# Substitutions in a minibinder against EspC

The target is the excreted virulence factor EspC (type VII ESX diderm) from Micromonospora.

Target sequence: MGRESWLDVDPAGLAGLADRMTGVAERLAAVEWPDSGDLPATAGPDGRPLRDAATRWLDELPRTASELRELAGIVRQVAGSVRTVDEEMAAQLTRLLRDVSDGR

Starting binder sequence: SSPDPETVRELFAQIRRAKAALAALREAIEILDEALDILDEVDPSPGIVFLRARISRQRRRFEAYYRRYEAQKEAYERLLDALA

Computed backbone of the complex, before any changes:
Amino acid sequence: MGRESWLDVDPAGLAGLADRMTGVAERLAAVEWPDSGDLPATAGPDGRPLRDAATRWLDELPRTASELRELAGIVRQVAGSVRTVDEEMAAQLTRLLRDVSDGR
Amino acid sequence: SSPDPETVRELFAQIRRAKAALAALREAIEILDEALDILDEVDPSPGIVFLRARISRQRRRFEAYYRRYEAQKEAYERLLDALA
Repeated sequence: MGRESWLDVDPAGLAGLADRMTGVAERLAAVEWPDSGDLPATAGPDGRPLRDAATRWLDELPRTASELRELAGIVRQVAGSVRTVDEEMAAQLTRLLRDVSDGR
Repeated sequence: SSPDPETVRELFAQIRRAKAALAALREAIEILDEALDILDEVDPSPGIVFLRARISRQRRRFEAYYRRYEAQKEAYERLLDALA
């Protein structure tokens, strides 16, 4: 169920996305990619560029996971900021409704 | 000239790991797209603009990684087929 309104930014939705980003980062970091240069020589010359390319990518996955975790943290901070504003607006509305109920 | 069973097992392991990385990268891209959709509905403050730019840049990097890993997986699959 989605909420789509320019005033109704969904901080729970942002926090949920941040949690999912963290989970994906954990899955990326958990991928164990052995040094493909250890593949047996049966691959011949066609296999050497593949092993070289795969070795280069071994460094990229942990770095990518770290970057995704950093983004998740920032998204989570934004969600917290939006939630704080919503709570202040809700408190103001509650006071206004109490004043109306008192006969004003 | 039967292929070495250890070589075949290692190729299968490499392909499985590539599939796991591709699945995670696809999900990351989808999540980043959802985040961009949400942030497009927020009034742009400098912090929101900066966050959107960071997410967009990371999405492009994940797409590049996805294509490279997909090509690598396909190359390993072709190598395995050639050994069979």

All structures and outcomes described here are computed predictions, plausible but untested by experiment.

## Along the binder's two helices

The first trial makes A75Q in binder helix 2, where alanine only grazes target L50. The substitution is predicted to be neutral. Glutamine finds no stable partner, although binder I48 gains contact with target W6. The starting design remains the baseline, the best design so far, on which each trial builds.

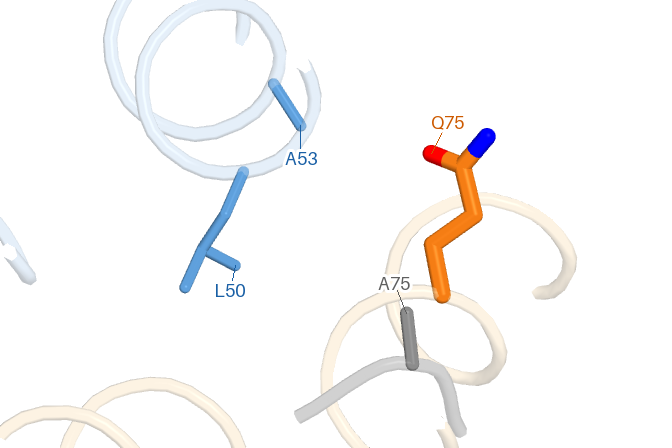
A75Q beside target L50 and A53, with the old side chain in gray, the new one in orange and target residues in blue. The close-ups each come from a single predicted structure, whose polar contacts are dashed; only those that persist from model to model count as bonds in the text.

Next comes L39R/R61V. Binder L39, in helix 1, brushes target L14, while binder R61, in helix 2, forms a salt bridge with target E67 near the like-charged R63. The pair ranks lower. The binder cannot be placed reliably, so its contacts offer no explanation, and neither substitution can be singled out.

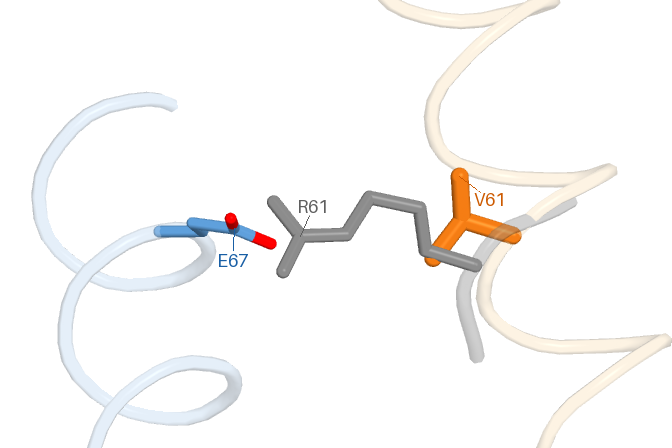
R61V shown with target E67.

R54Y replaces a helix 2 arginine that pairs with target E70 and rests against L71. Computed binding is about the same, and the baseline stays. Tyrosine keeps target L71 and adds V100, while binder F50 reaches target L97, so new packing may offset the lost salt bridge.

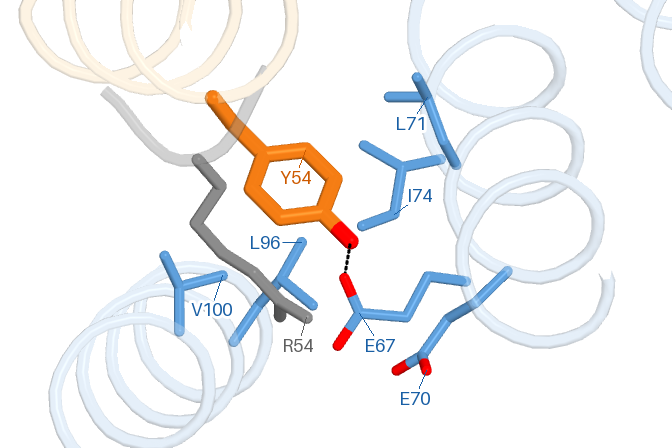
R54Y among target E70, L71, I74 and V100.

In helix 1, L25I alters a leucine lying against target L28. The predicted effect is negative. Isoleucine holds no lasting contact, the binder shifts, and its L51 loses target V78. Branching closer to the backbone may fit poorly here, even though the side chain is just as nonpolar.

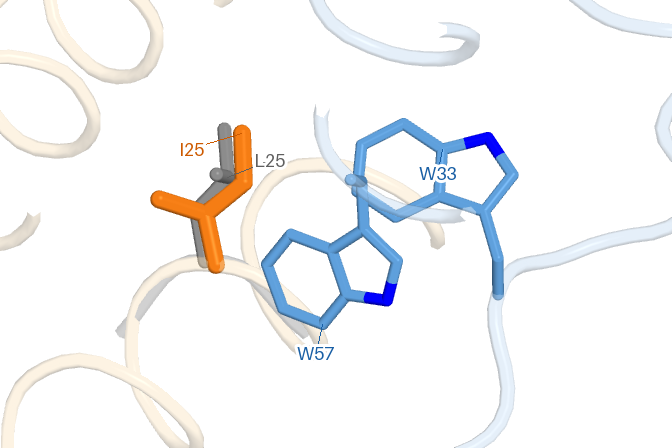
L25I near target W33 and W57, with the old binder superimposed on the new pose.

## Around the target's long loop

L79F changes a leucine near the end of helix 2 that touches target A43. Computed binding goes up sharply, and this design becomes the baseline. Phenylalanine lies against target D46 and L50, where the loop meets a helix. Binder T7 gains target A41, and binder A21 gains target W57 and L61, though binder R17 loses its packing against target E32. The larger ring probably fills this corner better and helps seat both helices.

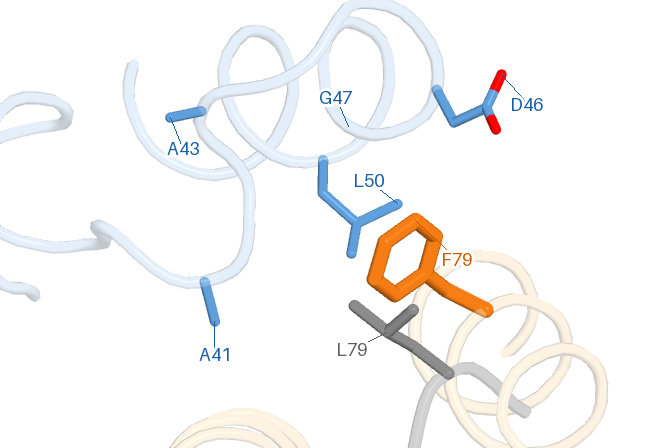
L79F with target A43, D46, G47 and L50.

Binder Q14, in helix 1, touches target W33, P34 and L39, and the next trial makes Q14L. The ranking hardly moves, so glutamine stays. Leucine meets the same residues, suggesting that the amide is dispensable on this nonpolar patch.

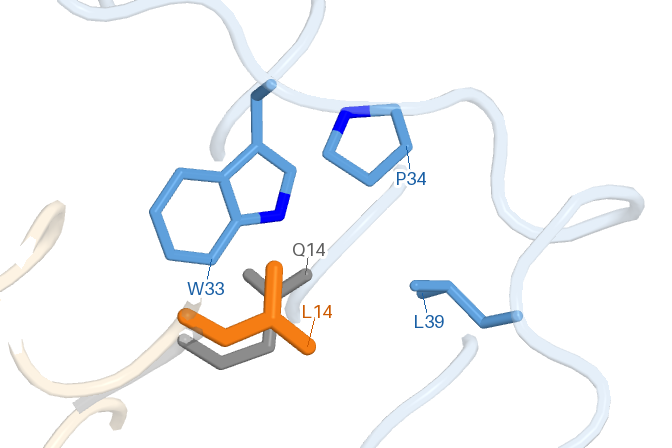
Q14L facing target W33, P34 and L39.

One turn along, R17V replaces an arginine that contacts target V31, W33 and P34 and hydrogen bonds to the backbone of E32. This variant is predicted to bind much more weakly. Valine retains only target W33 and P34, and binder T7 and A21 lose their recent gains. The loop seems to favor a long side chain whose tip can donate a hydrogen bond.

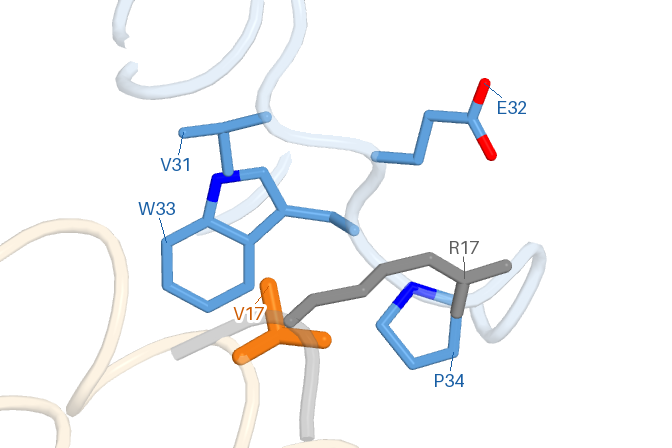
R17V alongside target V31, E32, W33 and P34.

## Target W57, T64 and the neighboring loop

Y65E/Q72H changes two helix 2 residues: Y65 rests on target T64, and Q72 touches target A53 and W57, hydrogen bonding to the latter. Together they are predicted to be neutral and are not kept. Glutamate adds a hydrogen bond to target T64, while histidine preserves the packing but loses the bond to target W57. A gain and a loss may cancel.

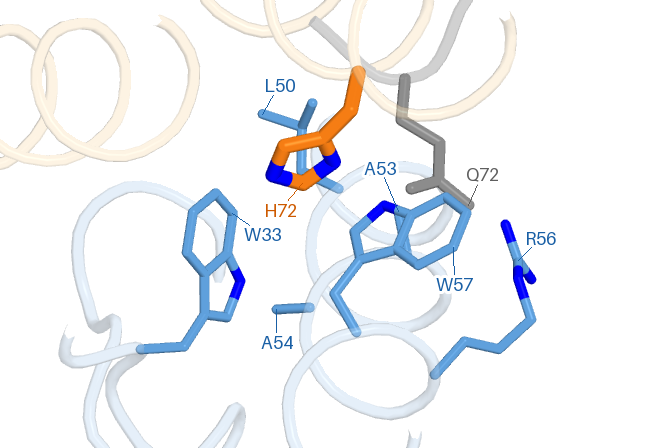
Q72H near target A53, R56 and W57.

In Q14W/A24Y, the original glutamine contacts target W33, P34 and L39, and the alanine, midway along helix 1, contacts target R27 and L28. Computed binding goes down. Tryptophan gives up target P34 for A54, W57 and L58, and tyrosine adds target V31, but binder T7 and E10 lose loop contacts. The extra bulk may displace the loop, though either substitution could be responsible.

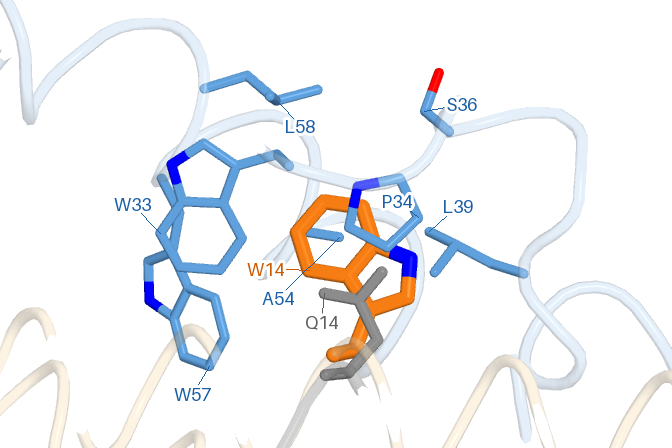
Q14W among target W33, L39, A54, W57 and L58.

E10Y acts early in helix 1, where glutamate touches target L39 and A41 and hydrogen bonds to the A41 backbone. It is predicted to be deleterious. Tyrosine lies along target D38, L39 and P40 without that bond, and binder T7 and A21 lose contacts. A new hydrogen bond from binder D4 to target T42 apparently does not compensate.

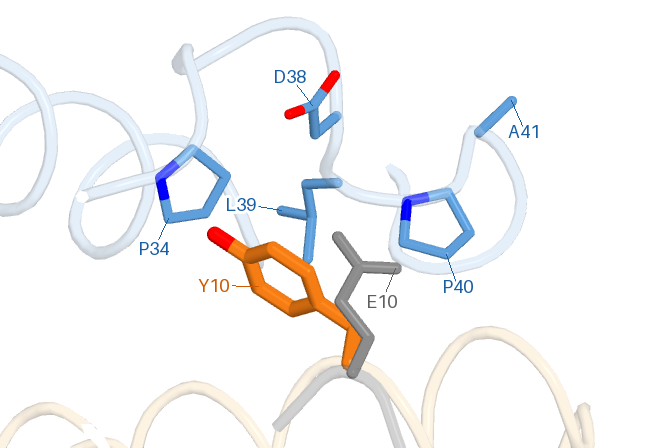
E10Y beside target D38, L39, P40 and A41.

## The target helix bearing L17, R20 and M21

E34D shortens a helix 1 glutamate that leans on target L17 and forms a salt bridge with R20. The predicted effect is strongly negative. Aspartate keeps the bridge but loses target L17, the binder moves, and its T7, E10 and R17 lose contacts with the distant loop. Charge alone seems insufficient: the extra methylene may let glutamate pack and pair at once.

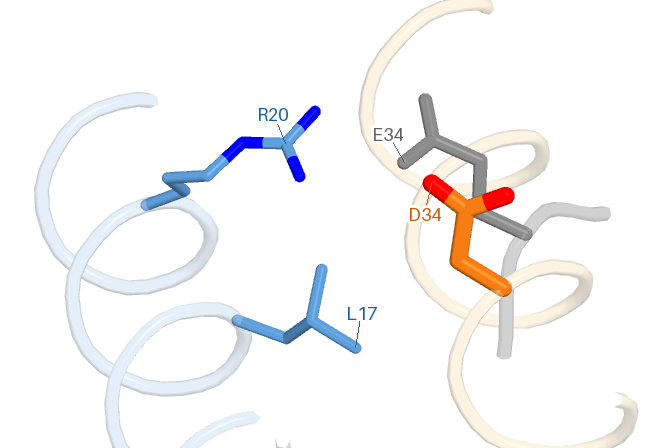
E34D with target L17 and R20.

E34Q/F62W removes the charge of that same glutamate and enlarges a helix 2 phenylalanine that sits against target T64 and L68. The design ranks far lower. In a shifted pose, glutamine has no stable contact and tryptophan meets target L28 instead. The missing salt bridge, the larger ring or both could be the cause.

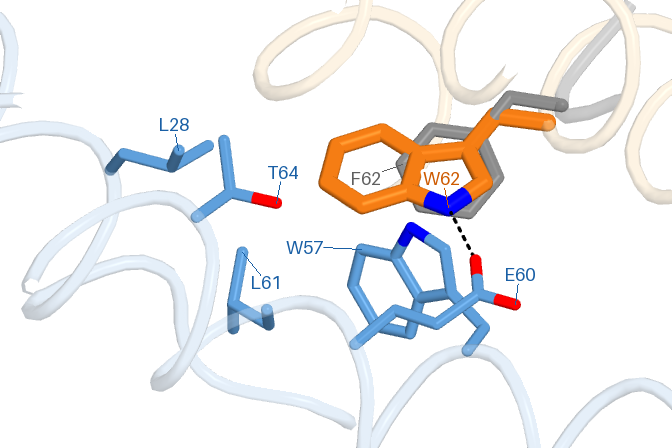
F62W near target L28, L61 and T64, with the old binder overlaid on the new pose.

P3E/A35T combines a change at a binder loop proline, which has no persistent target contact, with one at a helix 1 alanine that skims target L17. This variant is predicted to bind more tightly and becomes the baseline, with both substitutions carried forward. Binder E3 remains unengaged, while T35 packs against target M21. Threonine may fill a small gap, but its contribution cannot be separated from that of P3E.

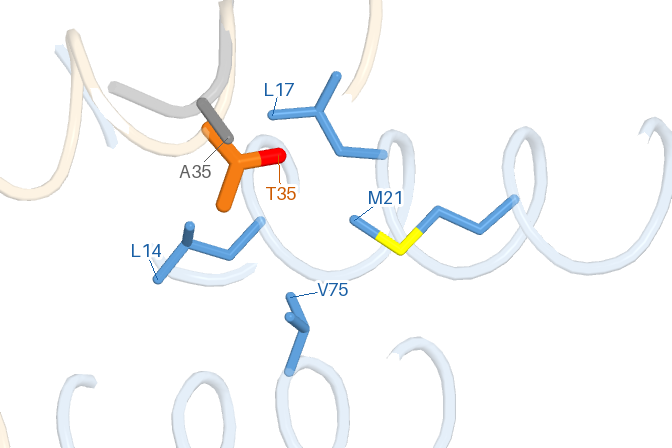
A35T among target L14, L17, M21 and V75.

## The face around target W57 and the edge at W6

Y65L replaces the helix 2 tyrosine resting on target T64. Computed binding drops. Leucine still touches T64, but binder T7 and L11 lose target A41, and binder A18 loses target W33. Since glutamate is tolerated here alongside Q72H, a polar group may matter more than the ring.

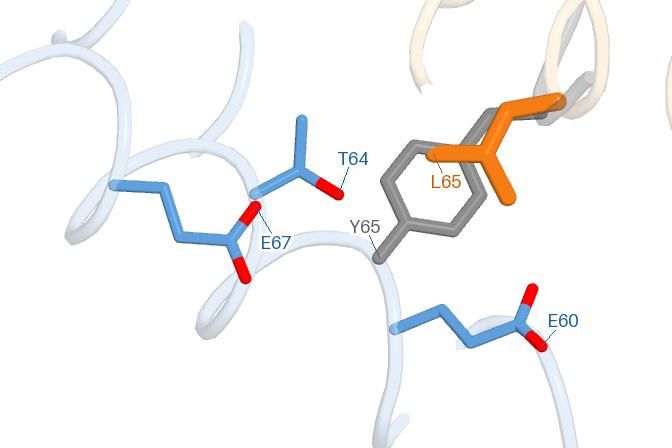
Y65L beside target E60, T64 and E67.

A21I enlarges a helix 1 alanine in contact with target W57. The result ranks lower. Isoleucine reaches target V31, W33, W57 and L61, yet binder L11, Q14 and A18 all lose loop contacts. A small residue here probably lets the rest of the helix approach closely.

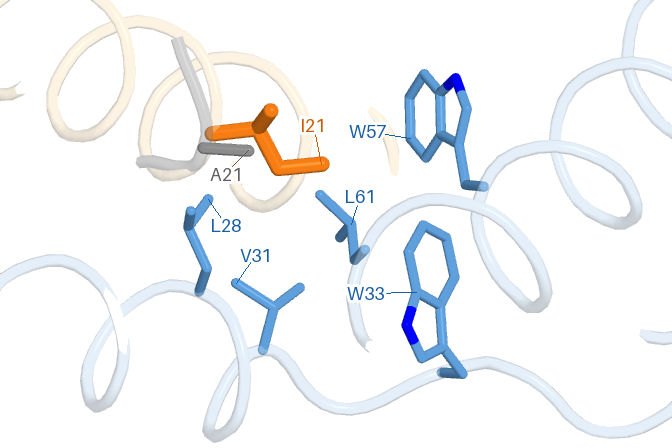
A21I surrounded by target V31, W33, W57 and L61.

A28S/Y69F adds a hydroxyl to helix 1 and removes one from helix 2. Binder A28 lightly touches target V24 and L68, while binder Y69 contacts target W57 and hydrogen bonds to E60. The pair is predicted to be deleterious. Serine makes only glancing contacts, and phenylalanine keeps target W57 but trades E60 for L61. The lost hydrogen bond is a plausible cause, as is a polar serine among nonpolar neighbors.

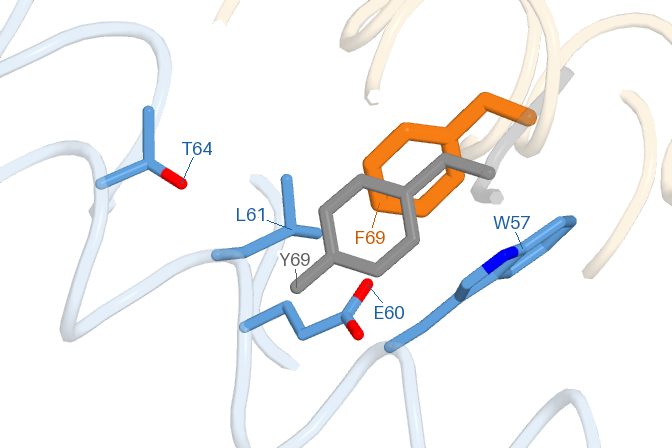
Y69F with target W57, E60, L61 and T64.

At the end of helix 1, E41N replaces a glutamate lying against target W6. The predicted effect is neutral, leaving the baseline unchanged. Asparagine merely brushes target D8, which suggests that the W6 contact contributes little.

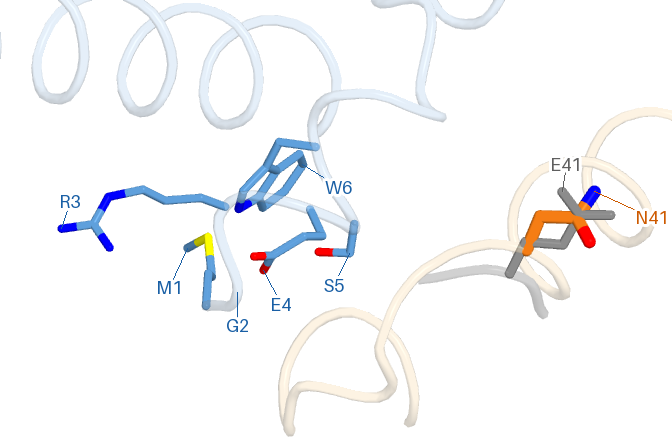
E41N near target E4, S5 and W6.

Q72L swaps out the helix 2 glutamine that contacts target A53 and hydrogen bonds to W57. The design is predicted to bind more weakly. Leucine keeps the packing without the bond, binder Y69 loses its hydrogen bond to target E60, and binder R61 comes near the like-charged target R63. Histidine also lacks the W57 bond yet is tolerated alongside Y65E, so general polarity may count for more than that one bond.

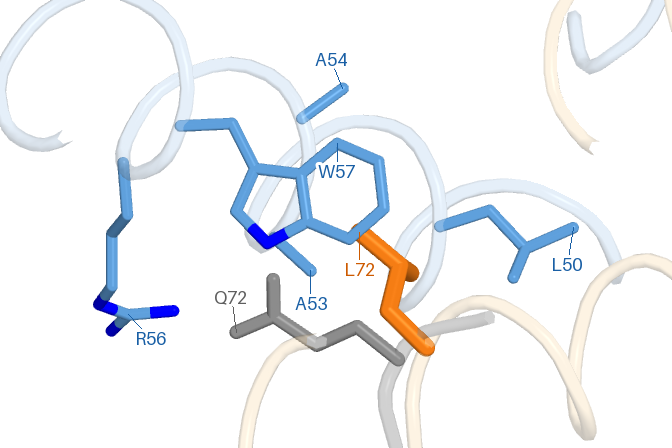
Q72L beside target A53, R56 and W57.

## The interface as a whole

The best design carries P3E/A35T/L79F and ranks far higher than the start.

Final binder sequence: SSEDPETVRELFAQIRRAKAALAALREAIEILDETLDILDEVDPSPGIVFLRARISRQRRRFEAYYRRYEAQKEAYERFLDALA

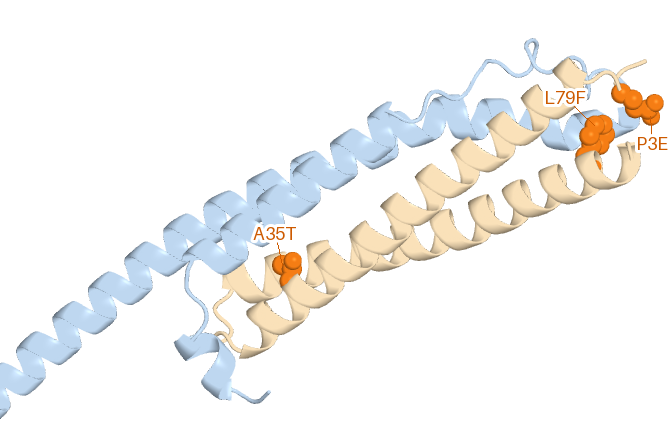
The final complex, with the target in pale blue, the binder in pale orange and the P3E/A35T/L79F side chains as orange spheres.

The predictions favor a long nonpolar contact surface supported by well-placed polar groups. The clearest gain is phenylalanine at binder position 79, against target T42, D46, G47 and L50. Threonine at 35, against target M21, is also favored, though tested only with P3E.

On binder helix 1, the preferred residues are E10 and R17 for hydrogen bonds to the target's loop backbone, a small alanine at 21, leucine at 25, and a glutamate at 34 that spans target L17 and R20. On helix 2, side chains with polar groups appear to suit positions 65 and 72. Binder R61, F62 and Y69 seem worth keeping, although that evidence comes from paired substitutions.

The predictions argue against shortening binder R17 or E34, putting leucine at 65 or 72, or adding bulk at 10 or 21. A side chain that gains contacts locally can still lower computed binding when the rest of the binder loses its hold on the target's loop.